Designing an antibody against a gammaproteobacterial DUF4242 domain-containing protein

This site on a DUF4242 domain-containing protein from Gammaproteobacteria poses a problem of mixed chemistry. Its loops and an adjoining helix present nonpolar side chains, exposed backbone and charges of both signs. An antibody must cover the oily parts without stranding polar groups away from water. All structures and binding effects described here are computed predictions, not measurements.

Target sequence: MTANLFLERTFDEPLTSKGVLEVGRESKWCFDLHRVRWHGSFLALDGRTMICAFSAPDLESARLALRDRDTDLSRFWPGAVYEGAGAASPNVVVERSFATPVRYEDIKALGDAKAWCLETYNVKYSHTFFSLDGKRMLCFYLAPDTEAVRSVQREAGAPVDTIWTGSLIGPARL

Starting antibody variable domains: VH: EVQLVESGGGLVQPGGSLRLSCAASGYSITDDDIHWVRQAPGKGLEWVGYNDPKNGITNYNEKFKGRFTISSDKSKNTAYLQMNSLRAEDTAVYYCSRLDSEDLRTYWGQGTLVTVSS VL: DIQMTQSPSSLSASVGDRVTITCRASQAILKLLAWYQQKPGKAPKLLIYSASNLETGVPSRFSGSGSGTDFTLTISSLQPEDFATYYCQELFLIPATFGQGTKVEIK

Structure prediction before any mutation:
Amino acid sequence: MTANLFLERTFDEPLTSKGVLEVGRESKWCFDLHRVRWHGSFLALDGRTMICAFSAPDLESARLALRDRDTDLSRFWPGAVYEGAGAASPNVVVERSFATPVRYEDIKALGDAKAWCLETYNVKYSHTFFSLDGKRMLCFYLAPDTEAVRSVQREAGAPVDTIWTGSLIGPARL
Amino acid sequence: EVQLVESGGGLVQPGGSLRLSCAASGYSITDDDIHWVRQAPGKGLEWVGYNDPKNGITNYNEKFKGRFTISSDKSKNTAYLQMNSLRAEDTAVYYCSRLDSEDLRTYWGQGTLVTVSS
Amino acid sequence: DIQMTQSPSSLSASVGDRVTITCRASQAILKLLAWYQQKPGKAPKLLIYSASNLETGVPSRFSGSGSGTDFTLTISSLQPEDFATYYCQELFLIPATFGQGTKVEIK
Repeated sequence: MTANLFLERTFDEPLTSKGVLEVGRESKWCFDLHRVRWHGSFLALDGRTMICAFSAPDLESARLALRDRDTDLSRFWPGAVYEGAGAASPNVVVERSFATPVRYEDIKALGDAKAWCLETYNVKYSHTFFSLDGKRMLCFYLAPDTEAVRSVQREAGAPVDTIWTGSLIGPARL
Repeated sequence: EVQLVESGGGLVQPGGSLRLSCAASGYSITDDDIHWVRQAPGKGLEWVGYNDPKNGITNYNEKFKGRFTISSDKSKNTAYLQMNSLRAEDTAVYYCSRLDSEDLRTYWGQGTLVTVSS
Repeated sequence: DIQMTQSPSSLSASVGDRVTITCRASQAILKLLAWYQQKPGKAPKLLIYSASNLETGVPSRFSGSGSGTDFTLTISSLQPEDFATYYCQELFLIPATFGQGTKVEIK
């Protein structure tokens, strides 16, 4: 089952990748009970921002499972994953918000018109998390740094709320 | 009939605070986003931000982030704009606007005047 | 942020004239653009939504066109009640930016 639920979190006290993996292990019994699968997380280098991907049969089952873990759900939304030809280990994410609902295909078409920019700045596209309401998009890249990605976005005219660096953290095995 | 009525404007001193209300009728505020737009005397329109009351999401023009807070109360069918640390340049008519997420029509209130002056 | 540049900033025209106001976005915004009319002391009034759709009750002399970066509001035959300030707004990104406005005055 592909990921269909996404959680964006911020922390006053930084997390480590070890801490994220430990919480994942401790939550597995509850997630299994509610048929929630953790697909992985993208943790900022400073440990203060994280994006998590899940799959579940329905949004409410996932909300219940996460509330039993005292998780802040203010930024928890249904969506879909869109994959490119793709870098395996993205290290940069671009957060985007739209004023009105948009379609993934329209945003993809804008990016495709400027696809040559990726090679110019040594940026590889990995994948996108896109909300069902069409107003939130998180795009993942492998890049030398955030400025390379910002240059690509500027050339493409793509929206950027925030760009930051991090690393993928996933279950070692299930 | 969809109606939006702003209230809570008035005279306030620099550094002061004021909360504006946007009372909605003819629909539930959980159906669509509520936008806030301001217009200084003799100037153009400036987008302040929006709240999505259904999902509790708020987005701001960065210019106002930290001083202004947009929220809603579903039980009162009302949106709010809390303005803190007000400055003379915040003097404006403030509008709320409903944005229909399906067809992108906008519906506007009449506005409420905020004057920041010593 | 997207910059929205309206042209002209003002114009003088006679009743019956064809008036064209343009709005240019600094980057593509699809068709996510609205046009408003505003008279002194009044809230903005929606004329055109999604670049080309006429709002209910707006006279058919108003029309909108364009996509991407270049958008046009046309008044085919200016009437006395059309003397006002006109704004475009992009509804694609955050912030949802307005153009600076175009004041239409009687010649």

Numbering runs sequentially along each chain, not by an antibody scheme. Each step alters the best design so far, called the parent, and is compared with it.

The first step combines heavy-chain D33L and Y50V. Asp33 forms a salt bridge with target Lys135, while Tyr50 grazes target Phe98, Ala99 and Lys135. The pair is expected to reduce affinity and is dropped. Leu33 lies against the lysine but cannot balance its charge, and Val50 has no stable contact. Around target Thr100, light-chain Leu32 gains contact, but heavy-chain Leu104 loses it and the backbone hydrogen bond from light-chain Leu91 disappears. The missing salt bridge may matter, though either swap could be responsible.

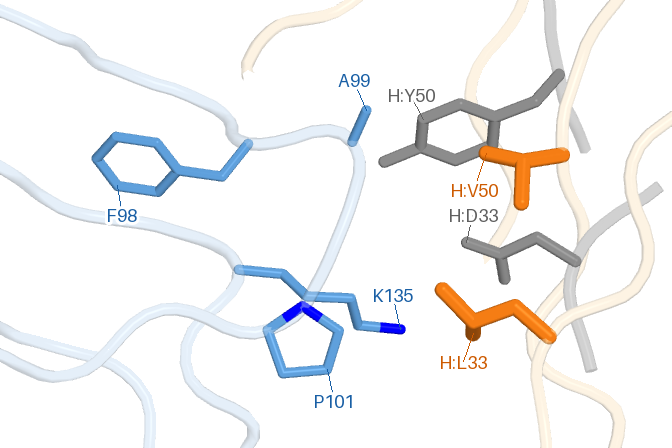
Heavy-chain D33L and Y50V near target Phe98, Ala99, Pro101 and Lys135, with old side chains gray, new ones orange and target residues blue. Here and below, any dashes link polar atoms that lie close in one sampled model; the text goes by what most predictions agree on, which may be fewer bonds.

Light-chain L93Y replaces a leucine in the third binding loop that rests against target Phe98 and Pro159. The predicted effect is strongly negative, so the parent stays. The variant has no reliable modelled placement, which leaves no contacts to explain why tyrosine fares badly in this parent.

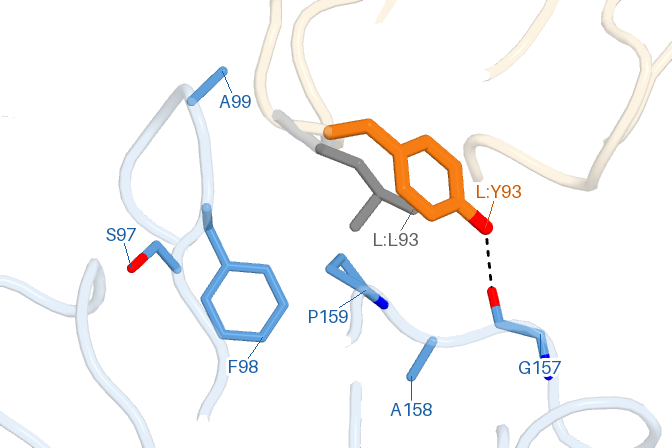
Light-chain L93Y beside target Ser97 to Ala99 and Gly157 to Pro159.

Heavy-chain S101L changes a serine in the third heavy-chain loop that only brushes target Pro101. This swap is predicted to boost binding, and the variant becomes the parent. Leu101 settles against the proline ring, probably covering nonpolar surface that the short, polar serine leaves exposed.

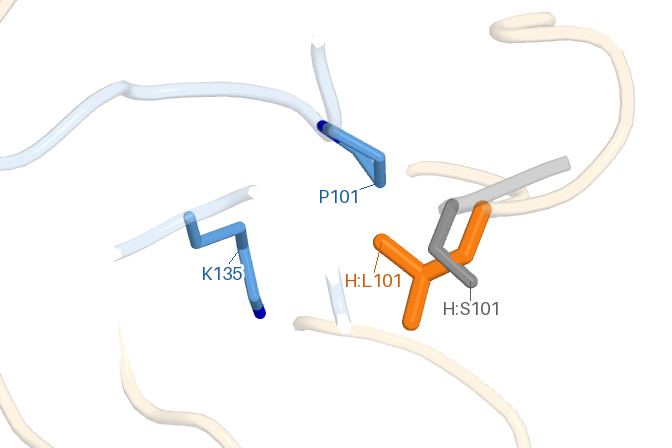
Heavy-chain S101L with target Pro101 and Lys135.

The next step pairs light-chain L30Y and I94Y. Leu30 meets Asp106 and Leu110 on the target helix, and Ile94 lies along target Ser97, Phe98 and Ala99. The result is a far poorer predicted binder and is set aside. Its position on the target is uncertain. The larger rings might crowd these surfaces, but neither swap is tested alone.

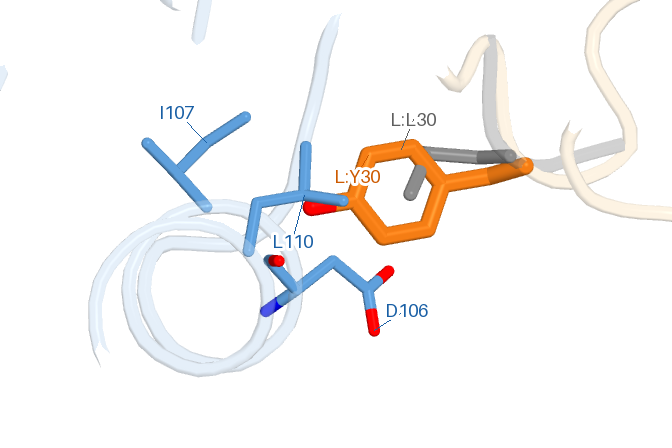
Light-chain L30Y near target Asp106, Ile107 and Leu110, with the variant laid onto the earlier design's pose.

Heavy-chain H35L comes together with light-chain Q27T. His35 makes glancing contact with target Ala99, while Gln27 touches target Gly157 and hydrogen-bonds to its backbone. These swaps are predicted to diminish binding sharply and are not kept. No dependable arrangement of the complex emerges. Threonine may be too short to reach Gly157, or the histidine may support the antibody's own structure, but both ideas are conjecture.

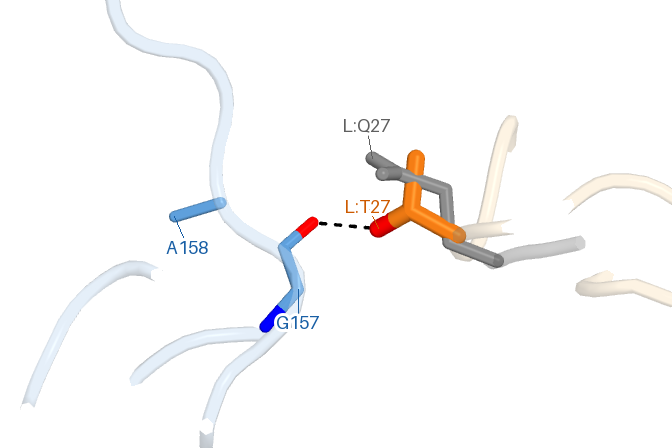
Light-chain Q27T beside target Gly157 and Ala158.

Another step makes heavy-chain D52S and D100R. Asp52 forms a salt bridge with target Lys135 but also sits close to the like charge of target Asp133. Asp100 has no lasting target contact. The combination is expected to enhance affinity and becomes the parent. Ser52 just skims Lys135, and Arg100 finds no stable partner. Relief from repulsion by Asp133 may outweigh the lost salt bridge, or the more positive overall charge may help. The credit cannot be divided between the swaps.

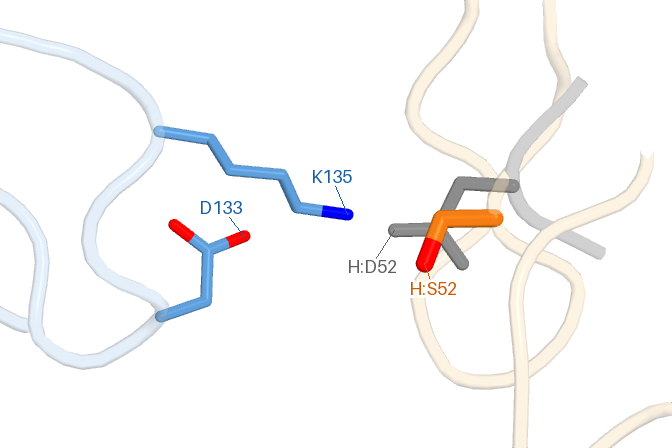
Heavy-chain D52S with target Asp133 and Lys135.

Heavy-chain L101R exchanges the leucine lying on target Pro101 for arginine. The predicted effect is negative, and leucine stays. Arg101 contacts target Asp133 instead of the proline and brings its positive charge near Lys135. Heavy-chain Ser52 gains a hydrogen bond to that lysine, while light-chain Leu30 loses target Asp106. Charge repulsion and the uncovered proline are plausible costs.

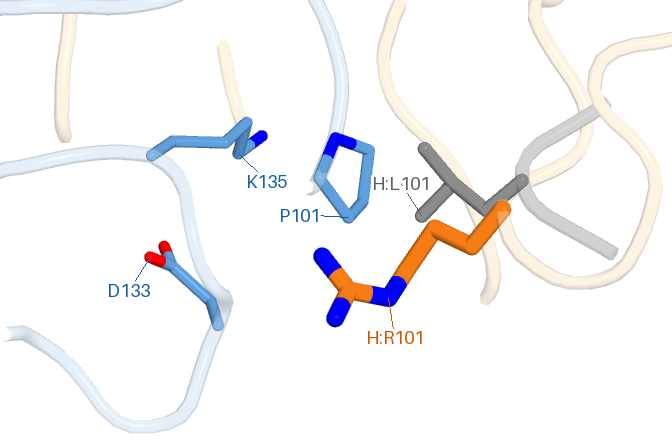
Heavy-chain L101R among target Pro101, Asp133 and Lys135.

Heavy-chain Y50S is then joined with light-chain L91E. In this parent, Tyr50 rests on target Ala99 and hydrogen-bonds to the Phe98 backbone. Leu91 lies against target Thr100 and hydrogen-bonds to it through its own backbone. Affinity is expected to fall greatly, and both swaps are discarded. The variant cannot be placed with confidence. Removing a ring could leave a gap, and burying a glutamate could be costly, but their effects are not separated.

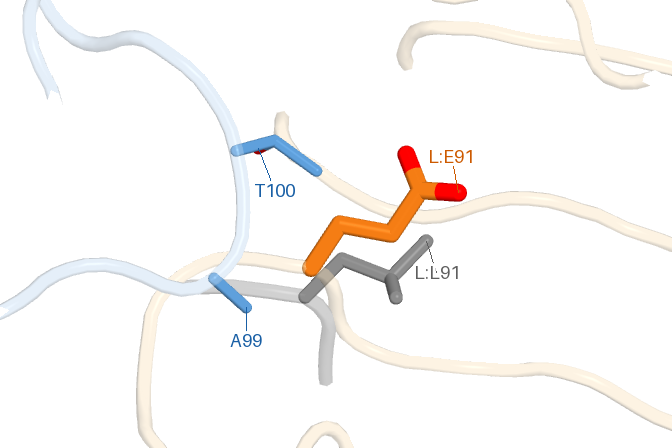
Light-chain L91E next to target Ala99 and Thr100.

Heavy-chain Y50W alone alters the same tyrosine, with its contacts to target Ala99 and the Phe98 backbone. It gives a poorer predicted binder, so the parent is unchanged. Trp50 leans on target Lys135 and keeps neither original contact, although light-chain Gln27 gains a hydrogen bond to the target Gly157 backbone. Tyrosine's shape seems to suit the space beside Ala99 better than the broader indole does.

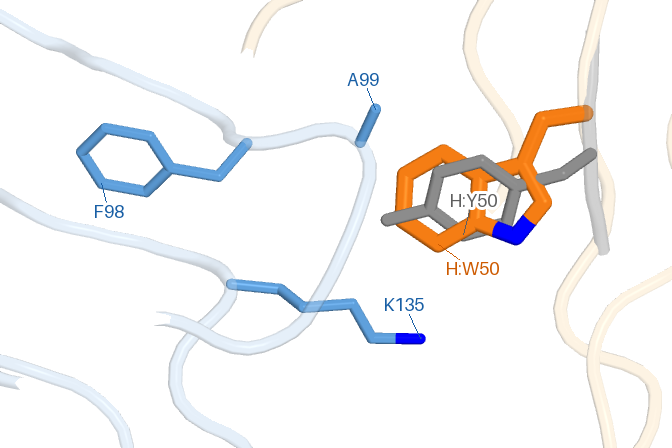
Heavy-chain Y50W with target Phe98, Ala99 and Lys135.

Light-chain L32Y enlarges a leucine that lightly contacts target Thr100 and Val102. Predicted binding drops steeply, and the swap is rejected. Yet Tyr32 sits against Val102 and hydrogen-bonds to target Asp106, and light-chain Phe92 reaches target Pro159. Meanwhile, heavy-chain Tyr50 loses its bond to Phe98 and light-chain Gln27 loses contact with Gly157. The ring may shift the antibody's seating, but these contacts do not account for so large a drop.

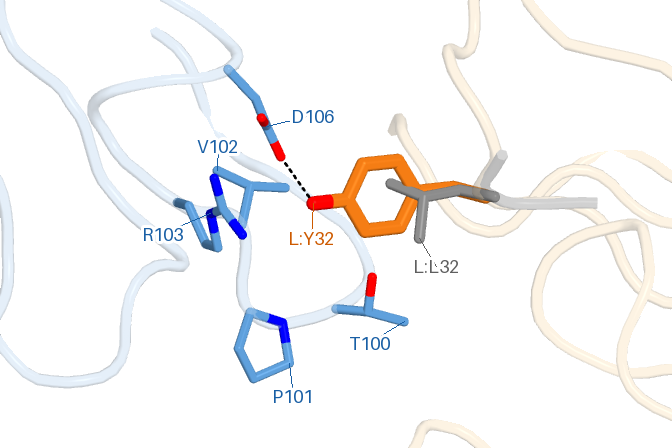
Light-chain L32Y beside target Thr100 to Arg103 and Asp106.

Heavy-chain L101W puts tryptophan in place of the leucine covering target Pro101. This is expected to reduce affinity and is not carried forward. Trp101 keeps the proline contact and spreads onto target Asp133 and Lys135, while light-chain Gln27 loses Gly157. The big ring may shield those charges from water without compensating them. Like arginine, it reaches into charged surroundings that leucine avoids.

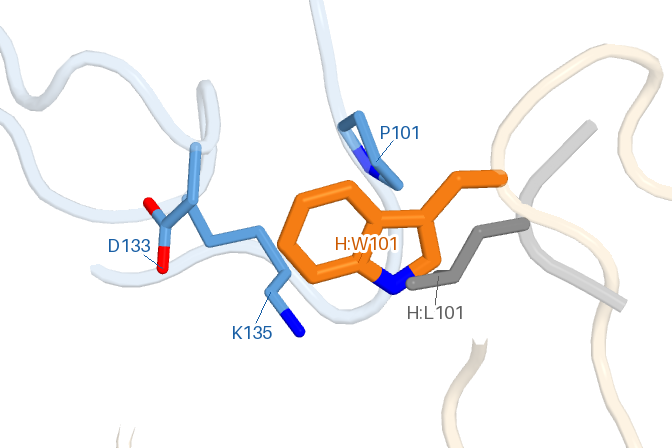
Heavy-chain L101W with target Pro101, Asp133 and Lys135.

Light-chain L93Y returns, again replacing the leucine against target Phe98 and Pro159, now in a parent carrying heavy-chain D52S, D100R and S101L. This time it is predicted to boost binding and yields the new parent. Tyr93 hydrogen-bonds to the target Gly157 backbone and lies along Ala158 and Pro159. Light-chain Phe92 also gains Pro159, although the Tyr50 bond to Phe98 and the Gln27 contact with Gly157 are lost. Tyrosine offers this loop both a flat face and a hydroxyl. Given its earlier result, the benefit probably depends on the heavy-chain swaps, perhaps because they steady the complex.

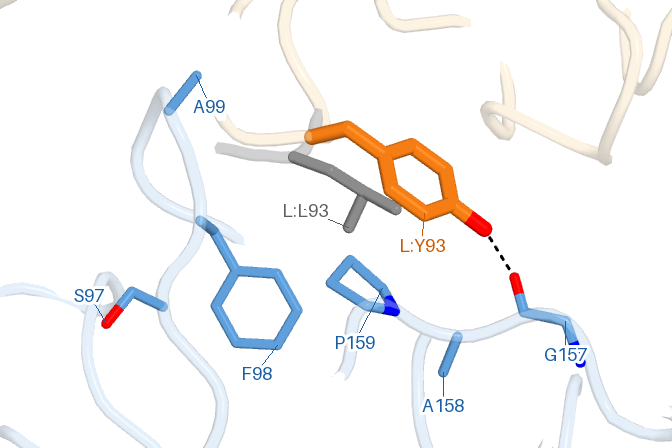
Light-chain L93Y with target Ser97 to Ala99 and Gly157 to Pro159.

Heavy-chain Y50E is combined with light-chain L32Y. Tyr50 now rests on target Ala99, and Leu32 grazes target Thr100 and Val102. The predicted effect is strongly negative, so neither is adopted. Glu50 forms a salt bridge with target Lys135, while Tyr32 contacts Val102 and hydrogen-bonds to target Asp106 and the Arg103 backbone. These attractive contacts leave the result unexplained. L32Y is a suspect from its earlier showing, but losing the ring at heavy-chain position 50 may contribute.

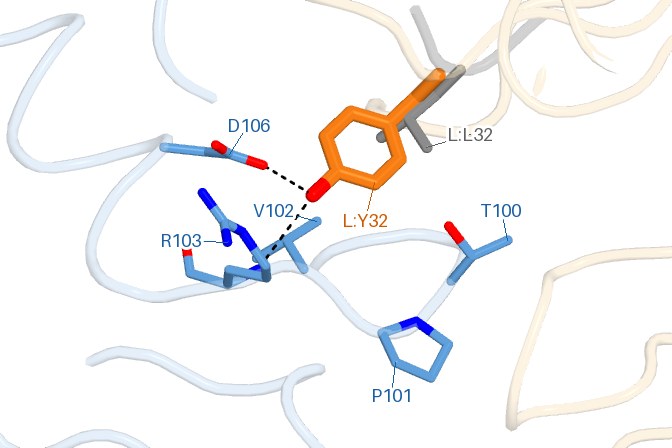
Light-chain L32Y near target Thr100 to Arg103 and Asp106.

Light-chain F92L and A96M are made together. Phe92 touches target Phe98, Val102, Ile107, Leu110 and Pro159, and shares a backbone hydrogen bond with Ala99. Ala96 only just reaches Ala99. Predicted affinity is essentially unchanged, and the parent is retained. Leu92 keeps Phe98, Pro159 and the backbone bond but gives up Val102 and the helix. Met96 presses against Ala99, which heavy-chain Tyr50 no longer contacts. Gains and losses may cancel, or both swaps may matter little.

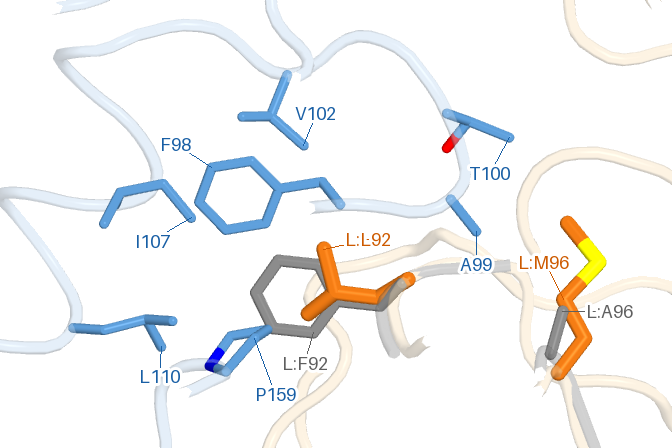
Light-chain F92L and A96M with target Phe98, Ala99, Thr100, Val102, Ile107, Leu110 and Pro159.

The best design overall carries heavy-chain D52S, D100R and S101L with light-chain L93Y. It is a far better predicted binder than the starting antibody, and its interface is modelled with confidence.

Final sequences: VH: EVQLVESGGGLVQPGGSLRLSCAASGYSITDDDIHWVRQAPGKGLEWVGYNSPKNGITNYNEKFKGRFTISSDKSKNTAYLQMNSLRAEDTAVYYCSRLRLEDLRTYWGQGTLVTVSS VL: DIQMTQSPSSLSASVGDRVTITCRASQAILKLLAWYQQKPGKAPKLLIYSASNLETGVPSRFSGSGSGTDFTLTISSLQPEDFATYYCQELFYIPATFGQGTKVEIK

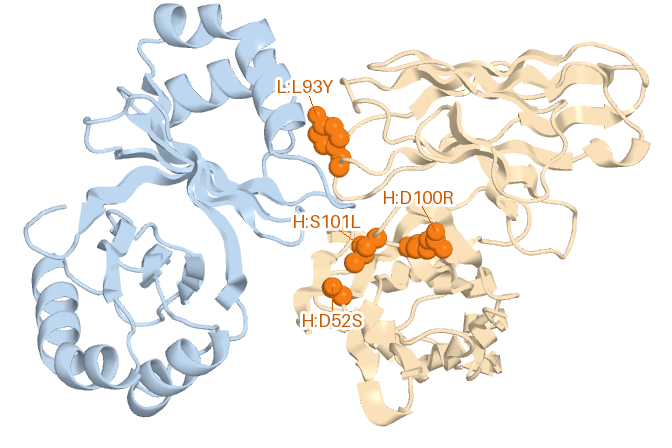
The whole final complex, with the target pale blue, the antibody pale orange and side chains that differ from the start shown as orange spheres.

The predictions favor a mostly nonpolar grip on target Ser97 to Val102, secured by backbone hydrogen bonds from light-chain Leu91 and Phe92. Light-chain Ile94 and heavy-chain Tyr50, Leu99 and Leu104 line this stretch, while light-chain Leu30 and Phe92 cover the helix, though the phenylalanine is not shown to be essential. Target Pro101 is best served by leucine at heavy-chain position 101. The Gly157 to Pro159 loop favors tyrosine at light-chain position 93, but only in the parent with the heavy-chain swaps.

At the charged edge, the favored design pairs heavy-chain Asp33 with target Lys135 and offers Asp133 a hydrogen bond from neutral heavy-chain Asn55, with serine replacing the nearby acid at position 52. The predictions argue against arginine or tryptophan at heavy-chain position 101 and tyrosine at light-chain position 32, and no variant replacing heavy-chain Tyr50 improves on its parent. They favor side chains that fit the surface over those that merely add contacts.